# An antibody Fv against a PWI domain

A lysine on one helix of our target, a PWI domain-containing protein from Ditrysia, offers a binder both a charged tip for salt bridges and a hydrocarbon stem for packing. Beside it lies a hydrophobic patch, and beyond that an acidic loop.

Target sequence: MEKKIRPWINKKIIEYIGEPEPTLVDFICNKVEAGSAPQGILDDVQMVLDEEAEVFVVKMWRLLIYELEAKRAGLHK

Starting Fv: VH: QVQLVQSGAEVKKPGASVKVSCKASGYTFTSHQIHWVRQAPGQGLEWMGDIRPKNGNTKYNEKFRGKATMTSDTSASTAYMELSSLRSDDTAVYYCARGSERLSAMDYWGQGTTVTVSS VL: DIVMTQSPSTLSASVGDRVTITCKASQDDLGIIAWYQQKPGKAPKLLISDISILASGVPSRFSGSGSGTEFTLTISSLQPDDFATYFCQQYDLVLSTFGQGTKLEIK

Modelled complex:
């Protein structure tokens, strides 16, 4: 989960900003780990990602759900 | 009602430039991105880039970087796309489209501007 | 970069048929997919956003689905007004990519 989500967040932030931004990546990761709702994360990142924030959060949340479902399937079957 | 009205058809010679306008009405111009999409004769749609009128920030498909320049004038609620160093393969219909509030889907389109480049 | 490949390139069908158009992404980019309809000489029209969300004013016979790398547009009962070319589109933070289009011909 963290091993796949954090690299993805870092990659997307580099794509958008053009350079690494580890403070922003840590902030987003901490919000995800704290169990923040998708809307709450969207509101928090909107100031930085602006109109791209929703695309980012939607994709991030799909990745998170996909990883959770993959782990559940691997653990139970 | 949301409406995007584009400037009229243009016929240009190779080497010239053209500036297409896209006048928006019926919504808050600075609240939505404007996308530009190309369609060559008998071909599909090709995303060229977008502009965010709120701050003038742009994104370009790398194919069109250096060819297309996207700008906006918020006081006139108008977006512009300039094509430079025109070639015959720049002959196409050029559309502007508004990005929706959610995920910037292209929910309203201009009527298209035909640019013909011939010697 | 993501390449979106539509199939079929051309589809002939009769009024009342159920038709399905497929869009395949070259890689799984966590699919934000839109579908557009374009009639000859007209601008495209948004049908579906975010895989399955029907745009305002679009008839309920249109639906979208999919996940991973494969996405579909379905018309449940083809009408004469549905003769058009259909495009899928995938969004990313910095790029947007259209499929090459599917021409739907009414017999």
């Amino acid at each position: 989960m963290e091993k796949k989500i954090r690299p993805w967040i870092n990659k997307k932030i580099i794509e958008y900003i053009g350079e690494p931004e580890p403070t922003l990546v840590d902030f987003i990761c901490n919000k995800v780990e704290a169990g923040s709702a998708p809307q709450g994360i969207l509101d928090d990142v909107q100031m930085v990602l602006d109109e791209e924030a929703e695309v980012f959060v939607v994709k991030m949340w799909r990745l998170l759900i996909y990883e959770l479902e993959a782990k559940r399937a691997g653990l139970h079957k | 009602q949301v409406q995007l009205v584009q400037s009229g058809a243009e016929v240009k010679k190779p080497g010239a430039s053209v500036k297409v306008s896209c006048k928006a009405s019926g919504y808050t111009f600075t609240s939505h991105q404007i996308h530009w999409v190309r369609q060559a004769p008998g071909q599909g749609l090709e995303w060229m880039g977008d502009i965010r009128p709120k701050n003038g920030n742009t994104k370009y498909n790398e194919k069109f970087r250096g060819k297309a320049t996207m700008t906006s004038d918020t006081s006139a609620s108008t977006a512009y796309m300039e094509l430079s160093s025109l070639r015959s393969d720049d002959t196409a219909v050029y559309y502007c489209a508004r990005g929706s509030e959610r995920l910037s889907a292209m929910d309203y389109w201009g009527q298209g501007t035909t640019v013909t480049v011939s010697s | 970069d993501i390449v979106m490949t539509q199939s079929p390139s051309t589809l002939s069908a009769s009024v009342g048929d159920r038709v399905t158009i497929t869009c395949k992404a070259s890689q799984d980019d966590l699919g934000i997919i839109a579908w557009y309809q374009q009639k000859p000489g007209k601008a495209p029209k948004l049908l579906i956003s975010d895989i399955s969300i029907l745009a305002s004013g679009v008839p309920s016979r249109f639906s979208g689905s999919g996940s991973g790398t494969e996405f579909t547009l379905t018309i449940s009962s083809l009408q004469p007004d549905d003769f058009a070319t259909y495009f899928c589109q995938q969004y990313d933070l910095v790029l947007s990519t259209f499929g090459q289009g599917t021409k739907l011909e009414i017999k």

Numbering runs sequentially along each chain and follows no antibody scheme. All structures and outcomes here come from computation, not experiment.

That lysine is target K59. At the start, light-chain D29 and D92 pair with it and with target K12, while light-chain L30, I32 and L93 cover the nearby hydrophobic surface. The heavy chain faces target D50, E51, E52 and E54. Each mutant is built on, and compared with, the best design so far, which we call the baseline.

## 1. Heavy-chain R102S, light-chain L93I

With these swaps, predicted binding deteriorates, so the baseline stays. Heavy-chain R102 ordinarily rests against target E54, and light-chain L93 against target Y16, V55 and F56. The mutant cannot be placed reliably. Serine's short reach or isoleucine's earlier branching could spoil the packing.

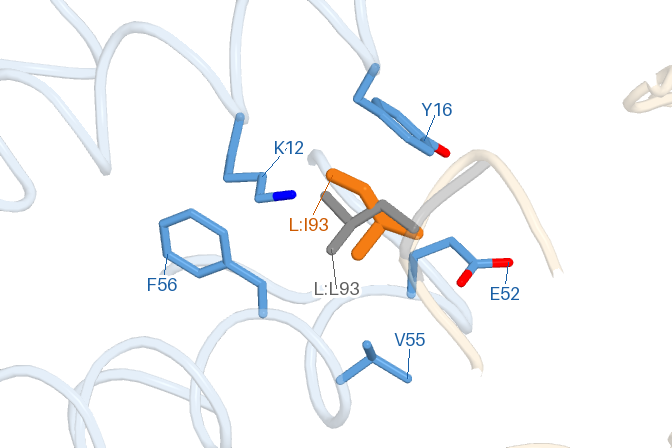
Light-chain L93I near target Y16, V55 and F56, with the old side chain gray, the new one orange and target residues blue. Dashes in these pictures mark polar contacts in a single prediction; a bond that most other predictions lack is treated as absent in the text.

## 2. Heavy-chain K59V, light-chain I32W

This pair sharply decreases the binder's modelled affinity and is dropped. No dependable structure emerges, so we reason from the old contacts. Valine cannot keep the salt bridge from heavy-chain K59 to target E52, and tryptophan may be too bulky where light-chain I32 meets target V55, V58 and K59.

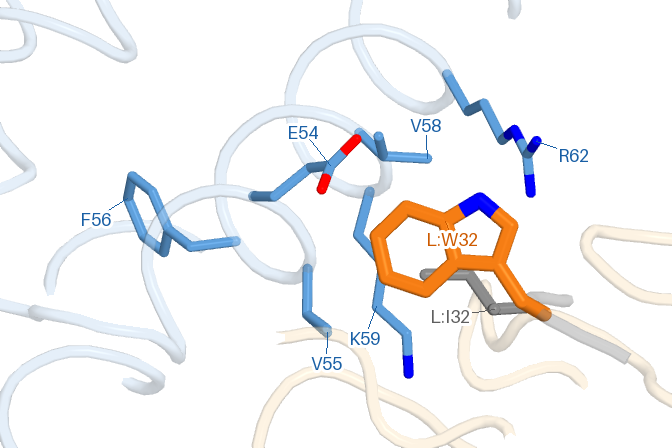
Light-chain I32W, laid onto the baseline pose beside target V55, V58 and K59.

## 3. Heavy-chain K54D and L103Y, light-chain L30F

This mutant is predicted to associate less readily than the baseline, which stands. Its pose is uncertain, but heavy-chain K54D replaces the salt-bridge partner of target D50 with a like charge. Rings also replace leucines at heavy-chain 103, against target E54 and V55, and light-chain 30, against target W8, K59 and L63. Either repulsion or crowding could contribute.

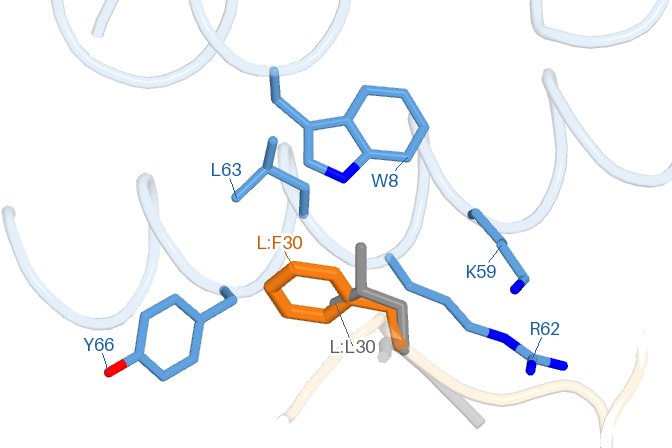
Light-chain L30F with target W8, K59 and L63.

## 4. Heavy-chain Q33L, light-chain I32T

In the prediction, this mutant looks like a long step backward, and we keep neither swap. There is no trustworthy pose to inspect. Leucine cannot reproduce the hydrogen bond from heavy-chain Q33 to target E52, while the smaller, polar threonine probably covers target V55 and V58 less well.

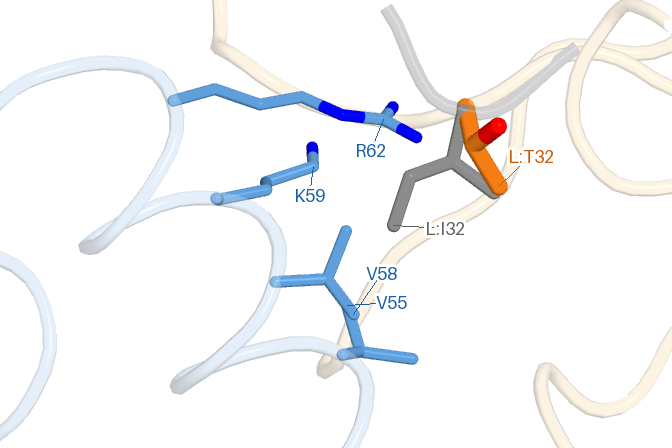
Light-chain I32T, overlaid on the baseline pose near target V55, V58 and K59.

## 5. Heavy-chain R52K and L103R

The computed verdict is a probable wash, leaving the baseline unchanged. Heavy-chain K52 keeps the salt bridge to target E52 and lies against D50 and E51, but loses the bridge to E51. Heavy-chain R103 trades packing against target E54 and V55, and a backbone hydrogen bond, for a salt bridge to E54. It also approaches the positive target R62. The gains and costs plausibly cancel.

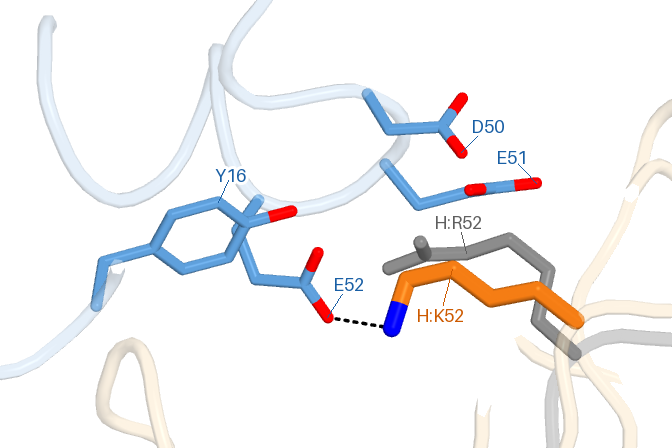
Heavy-chain R52K beside target D50, E51 and E52.

## 6. Heavy-chain E101G, light-chain I32L and L93I

Modelled binding deteriorates steeply, and all three swaps are discarded. Heavy-chain E101 only grazes target E54, though glycine might loosen its loop. The light-chain swaps preserve size and hydrophobicity but move the branch points next to target V55. Shape may matter here, although without a reliable pose we cannot assign blame.

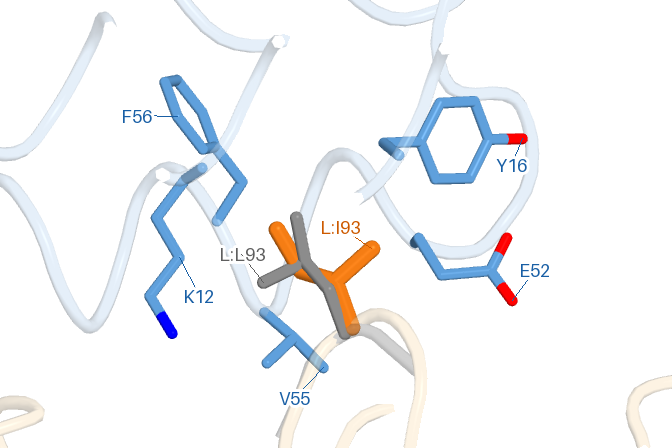
Light-chain L93I facing target Y16, V55 and F56.

## 7. Heavy-chain R52Y, light-chain L30Y and G31Y

Together these swaps increase predicted affinity, giving a new baseline. Heavy-chain Y52 gives up the salt bridges to target E51 and E52 but still leans on E51, which gains hydrogen bonds from heavy-chain N55 and N57. Neutral donors may serve this glutamate as well as a charge does.

Light-chain Y30 retains leucine's packing partners, adds target R62 and makes a backbone hydrogen bond to target K59. Light-chain Y31 keeps glycine's backbone bond to target R62. Elsewhere, light-chain D29 gains a hydrogen bond to target W8, while light-chain Y91 loses its backbone bond to target K59. No single swap can take the credit.

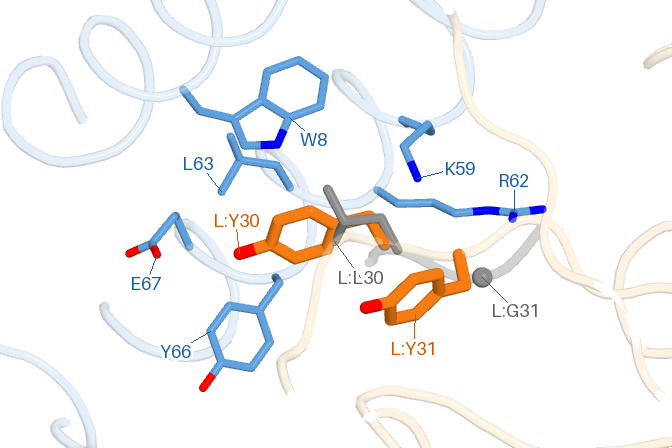
Light-chain L30Y and G31Y near target W8, K59, R62 and L63.

## 8. Heavy-chain S104H, light-chain Y30L

This mutant is expected to associate more readily and becomes the baseline. Heavy-chain S104 has no steady target contact, whereas histidine lies against target E51 and hydrogen-bonds to its backbone. Light-chain 30, leucine again, keeps its packing partners, and light-chain Y91 regains its backbone bond to target K59.

The losses include the backbone bonds from light-chain 30 and 31 and the salt bridge from light-chain D29 to target K59. Histidine's added reach may outweigh them, but the restored leucine could also help.

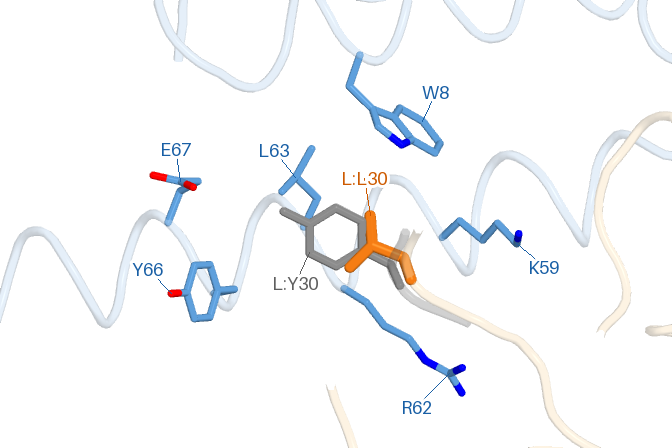
Light-chain Y30L beside target W8, K59, R62 and L63.

## 9. Heavy-chain K59N, light-chain Y31W and L93F

As modelled, this looks like a major setback, so the baseline holds. No convincing pose results. Heavy-chain K59 again loses the charge that pairs with target E52, and phenylalanine may crowd target Y16, V55 and F56. Light-chain Y31 only brushes the target, so its contacts say little about tryptophan's effect.

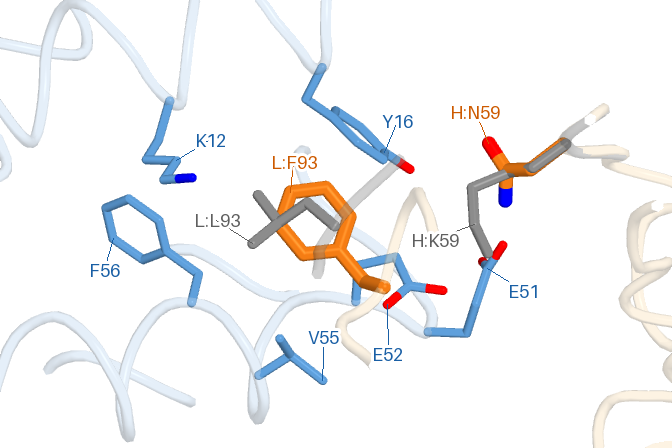
Light-chain L93F and heavy-chain K59N, laid onto the baseline pose near target Y16, E52, V55 and F56.

## 10. Heavy-chain H104F, light-chain L93I

The prediction is a severe impairment, and neither swap carries forward. The binding geometry is unresolved, but phenylalanine lacks the ring nitrogens that let histidine bond to the backbone of target E51. Light-chain L93I appears in another losing mutant, which is suggestive, although it always has company.

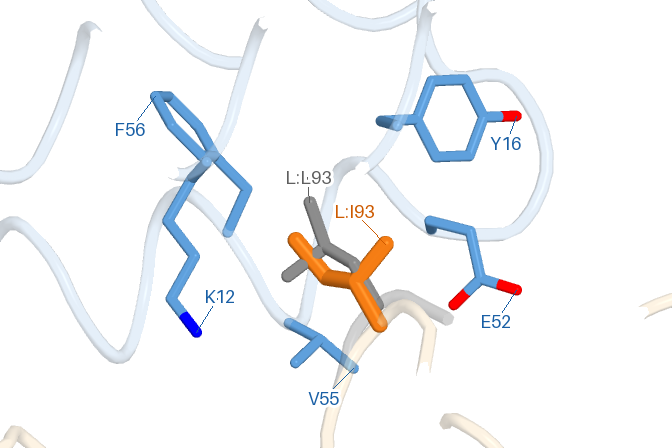
Light-chain L93I among target Y16, E52, V55 and F56.

## 11. Heavy-chain Y52R and H104Y, light-chain L30Y

Computed binding deteriorates against the baseline, which we retain. Heavy-chain R52 recovers a salt bridge to target E51, and heavy-chain Y104 keeps the bond to that residue's backbone while reaching target V55. Light-chain Y30 touches the same residues as leucine, and light-chain D29 regains its bridge to target K59.

However, the hydrogen bonds from heavy-chain N57 to target E51 and light-chain Y91 to target K59 disappear, as does light-chain V94's packing against target E15. These mixed changes do not clearly explain the result.

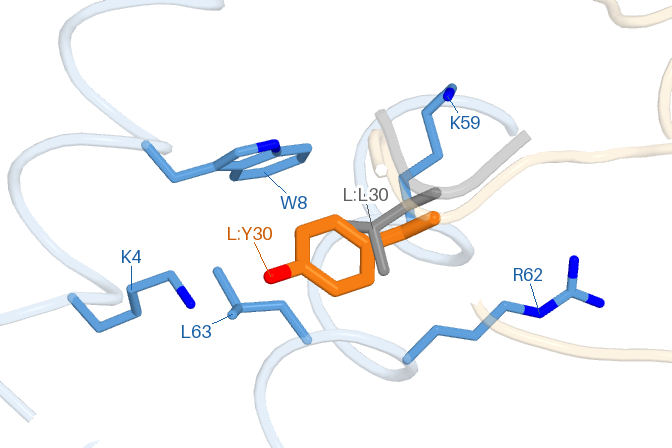
Light-chain L30Y with target W8, K59, R62 and L63.

## 12. Heavy-chain L103I, light-chain L30Q and L93Y

These swaps greatly decrease expected affinity and are set aside. The leucines all cover hydrophobic surface: heavy-chain L103 at target V55 and V58, light-chain L30 at target W8 and L63, and light-chain L93 at target Y16, V55 and F56. Lacking a credible pose, we can only suspect branching, polarity and bulk, respectively.

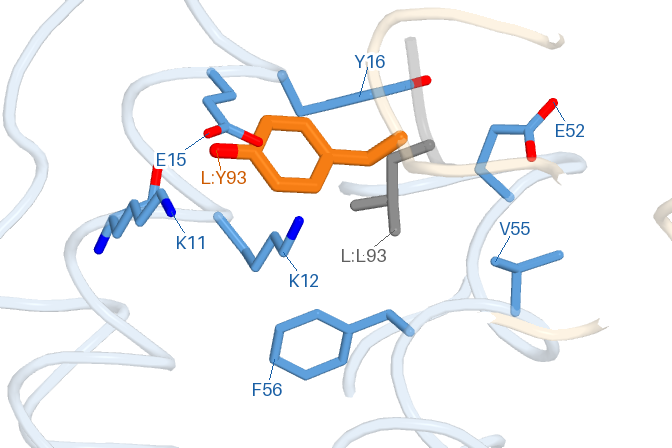
Light-chain L93Y, overlaid on the baseline pose beside target Y16, V55 and F56.

## 13. Heavy-chain N57Y, light-chain I33L

This mutant is predicted to associate far less readily, so the baseline stays. It settles into no clear pose. Tyrosine is probably too long to reproduce the hydrogen bond from heavy-chain N57 to target E51. Light-chain I33 has no lasting target contact, but changing it might shift its neighbor I32.

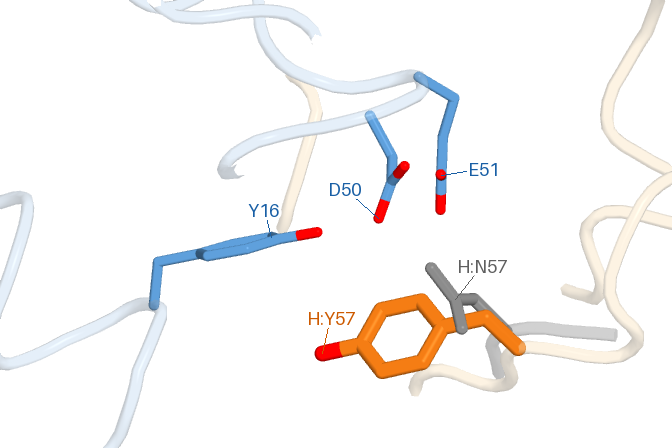
Heavy-chain N57Y, placed on the baseline pose near target Y16, D50 and E51.

## 14. Light-chain I51T and Y91F

This pair looks like a large step backward in predicted binding and is not kept. Light-chain I51 hardly reaches target R62, whereas light-chain Y91 nestles against target E52 and V55 and hydrogen-bonds to E52. Losing its hydroxyl is a plausible cause, though the swaps come together and the mutant's pose is uncertain.

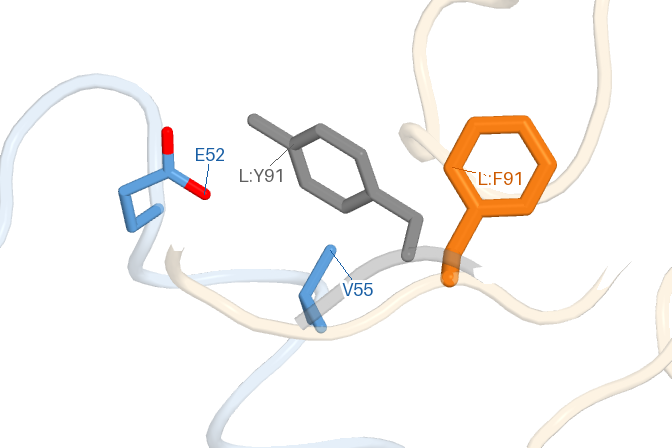
Light-chain Y91F beside target E52 and V55.

## 15. Heavy-chain R102K, light-chain Y31G

The computed result is a probable improvement, and both swaps enter the baseline. Heavy-chain K102 still rests against target E54, without arginine's salt bridge. At light-chain 31, glycine replaces a barely engaged ring and recovers the backbone hydrogen bond to target R62. Light-chain D29 regains its bridge to target K59, while light-chain L30 and V94 lose packing against target R62 and Y16, respectively. The light-chain loop may seat better, but we cannot separate that from the lysine's effect.

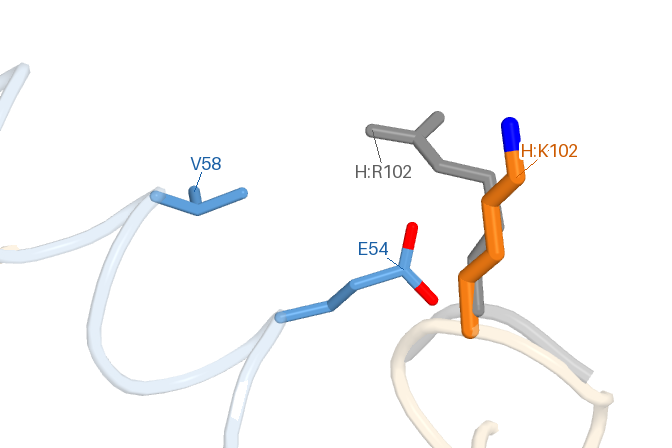
Heavy-chain R102K near target E54 and V58.

## 16. Heavy-chain Y52R, light-chain V94H

Predicted binding deteriorates, and the baseline stands. Light-chain H94 touches target E15 as valine does. Heavy-chain R52 forms salt bridges to target D50 and E51, but heavy-chain N55 and N57 lose their hydrogen bonds to E51. Read with mutants 7 and 11, this suggests that tyrosine accommodates those asparagines better than arginine does.

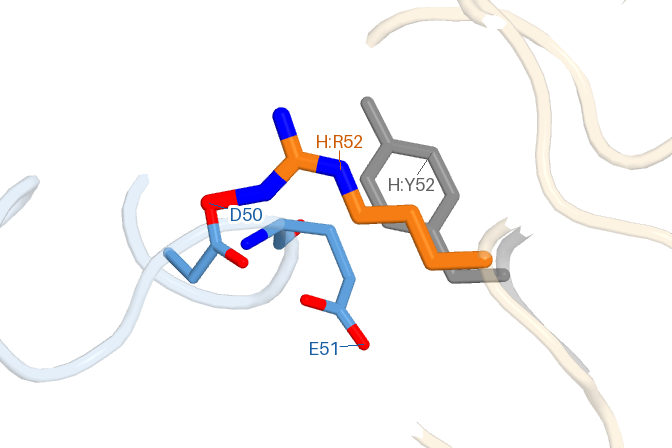
Heavy-chain Y52R beside target D50 and E51.

## What the target asks of a binder

Mutant 15 is the best overall, with far better predicted binding than the start and a moderately confident modelled interface. It carries heavy-chain R52Y, R102K and S104H, and its light chain is back to the starting sequence.

Final Fv: VH: QVQLVQSGAEVKKPGASVKVSCKASGYTFTSHQIHWVRQAPGQGLEWMGDIYPKNGNTKYNEKFRGKATMTSDTSASTAYMELSSLRSDDTAVYYCARGSEKLHAMDYWGQGTTVTVSS VL: DIVMTQSPSTLSASVGDRVTITCKASQDDLGIIAWYQQKPGKAPKLLISDISILASGVPSRFSGSGSGTEFTLTISSLQPDDFATYFCQQYDLVLSTFGQGTKLEIK

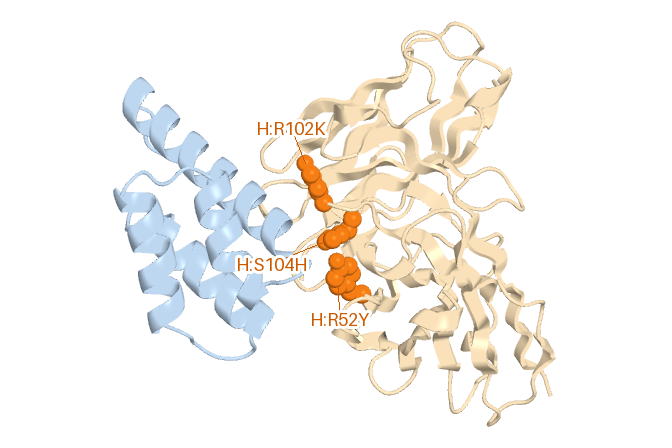
The whole final complex, with the target pale blue, the binder pale orange and side chains that differ from the start as orange spheres.

Over the hydrophobic patch, the predictions favor aliphatic side chains: light-chain L30 at target W8 and L63, light-chain I32 and heavy-chain L103 at target V55, and light-chain L93 at target Y16 and F56. The favored design meets target K12 and K59 with light-chain D29 and D92, and target R62 with light-chain D50 and a backbone bond from the small G31.

Around target E51, the predictions favor packing and hydrogen bonding from heavy-chain Y52, N55, N57 and H104. For target E52, they favor keeping the charge of heavy-chain K59 and the donors heavy-chain Q33 and light-chain Y91. Heavy-chain K102 covers target E54.

Because the swaps come in groups, the cautions remain inferences. The predictions argue against reshaping light-chain I32 or L93, removing the polar partners of target E52, or adding a salt bridge to target E51 at the expense of its hydrogen bonds.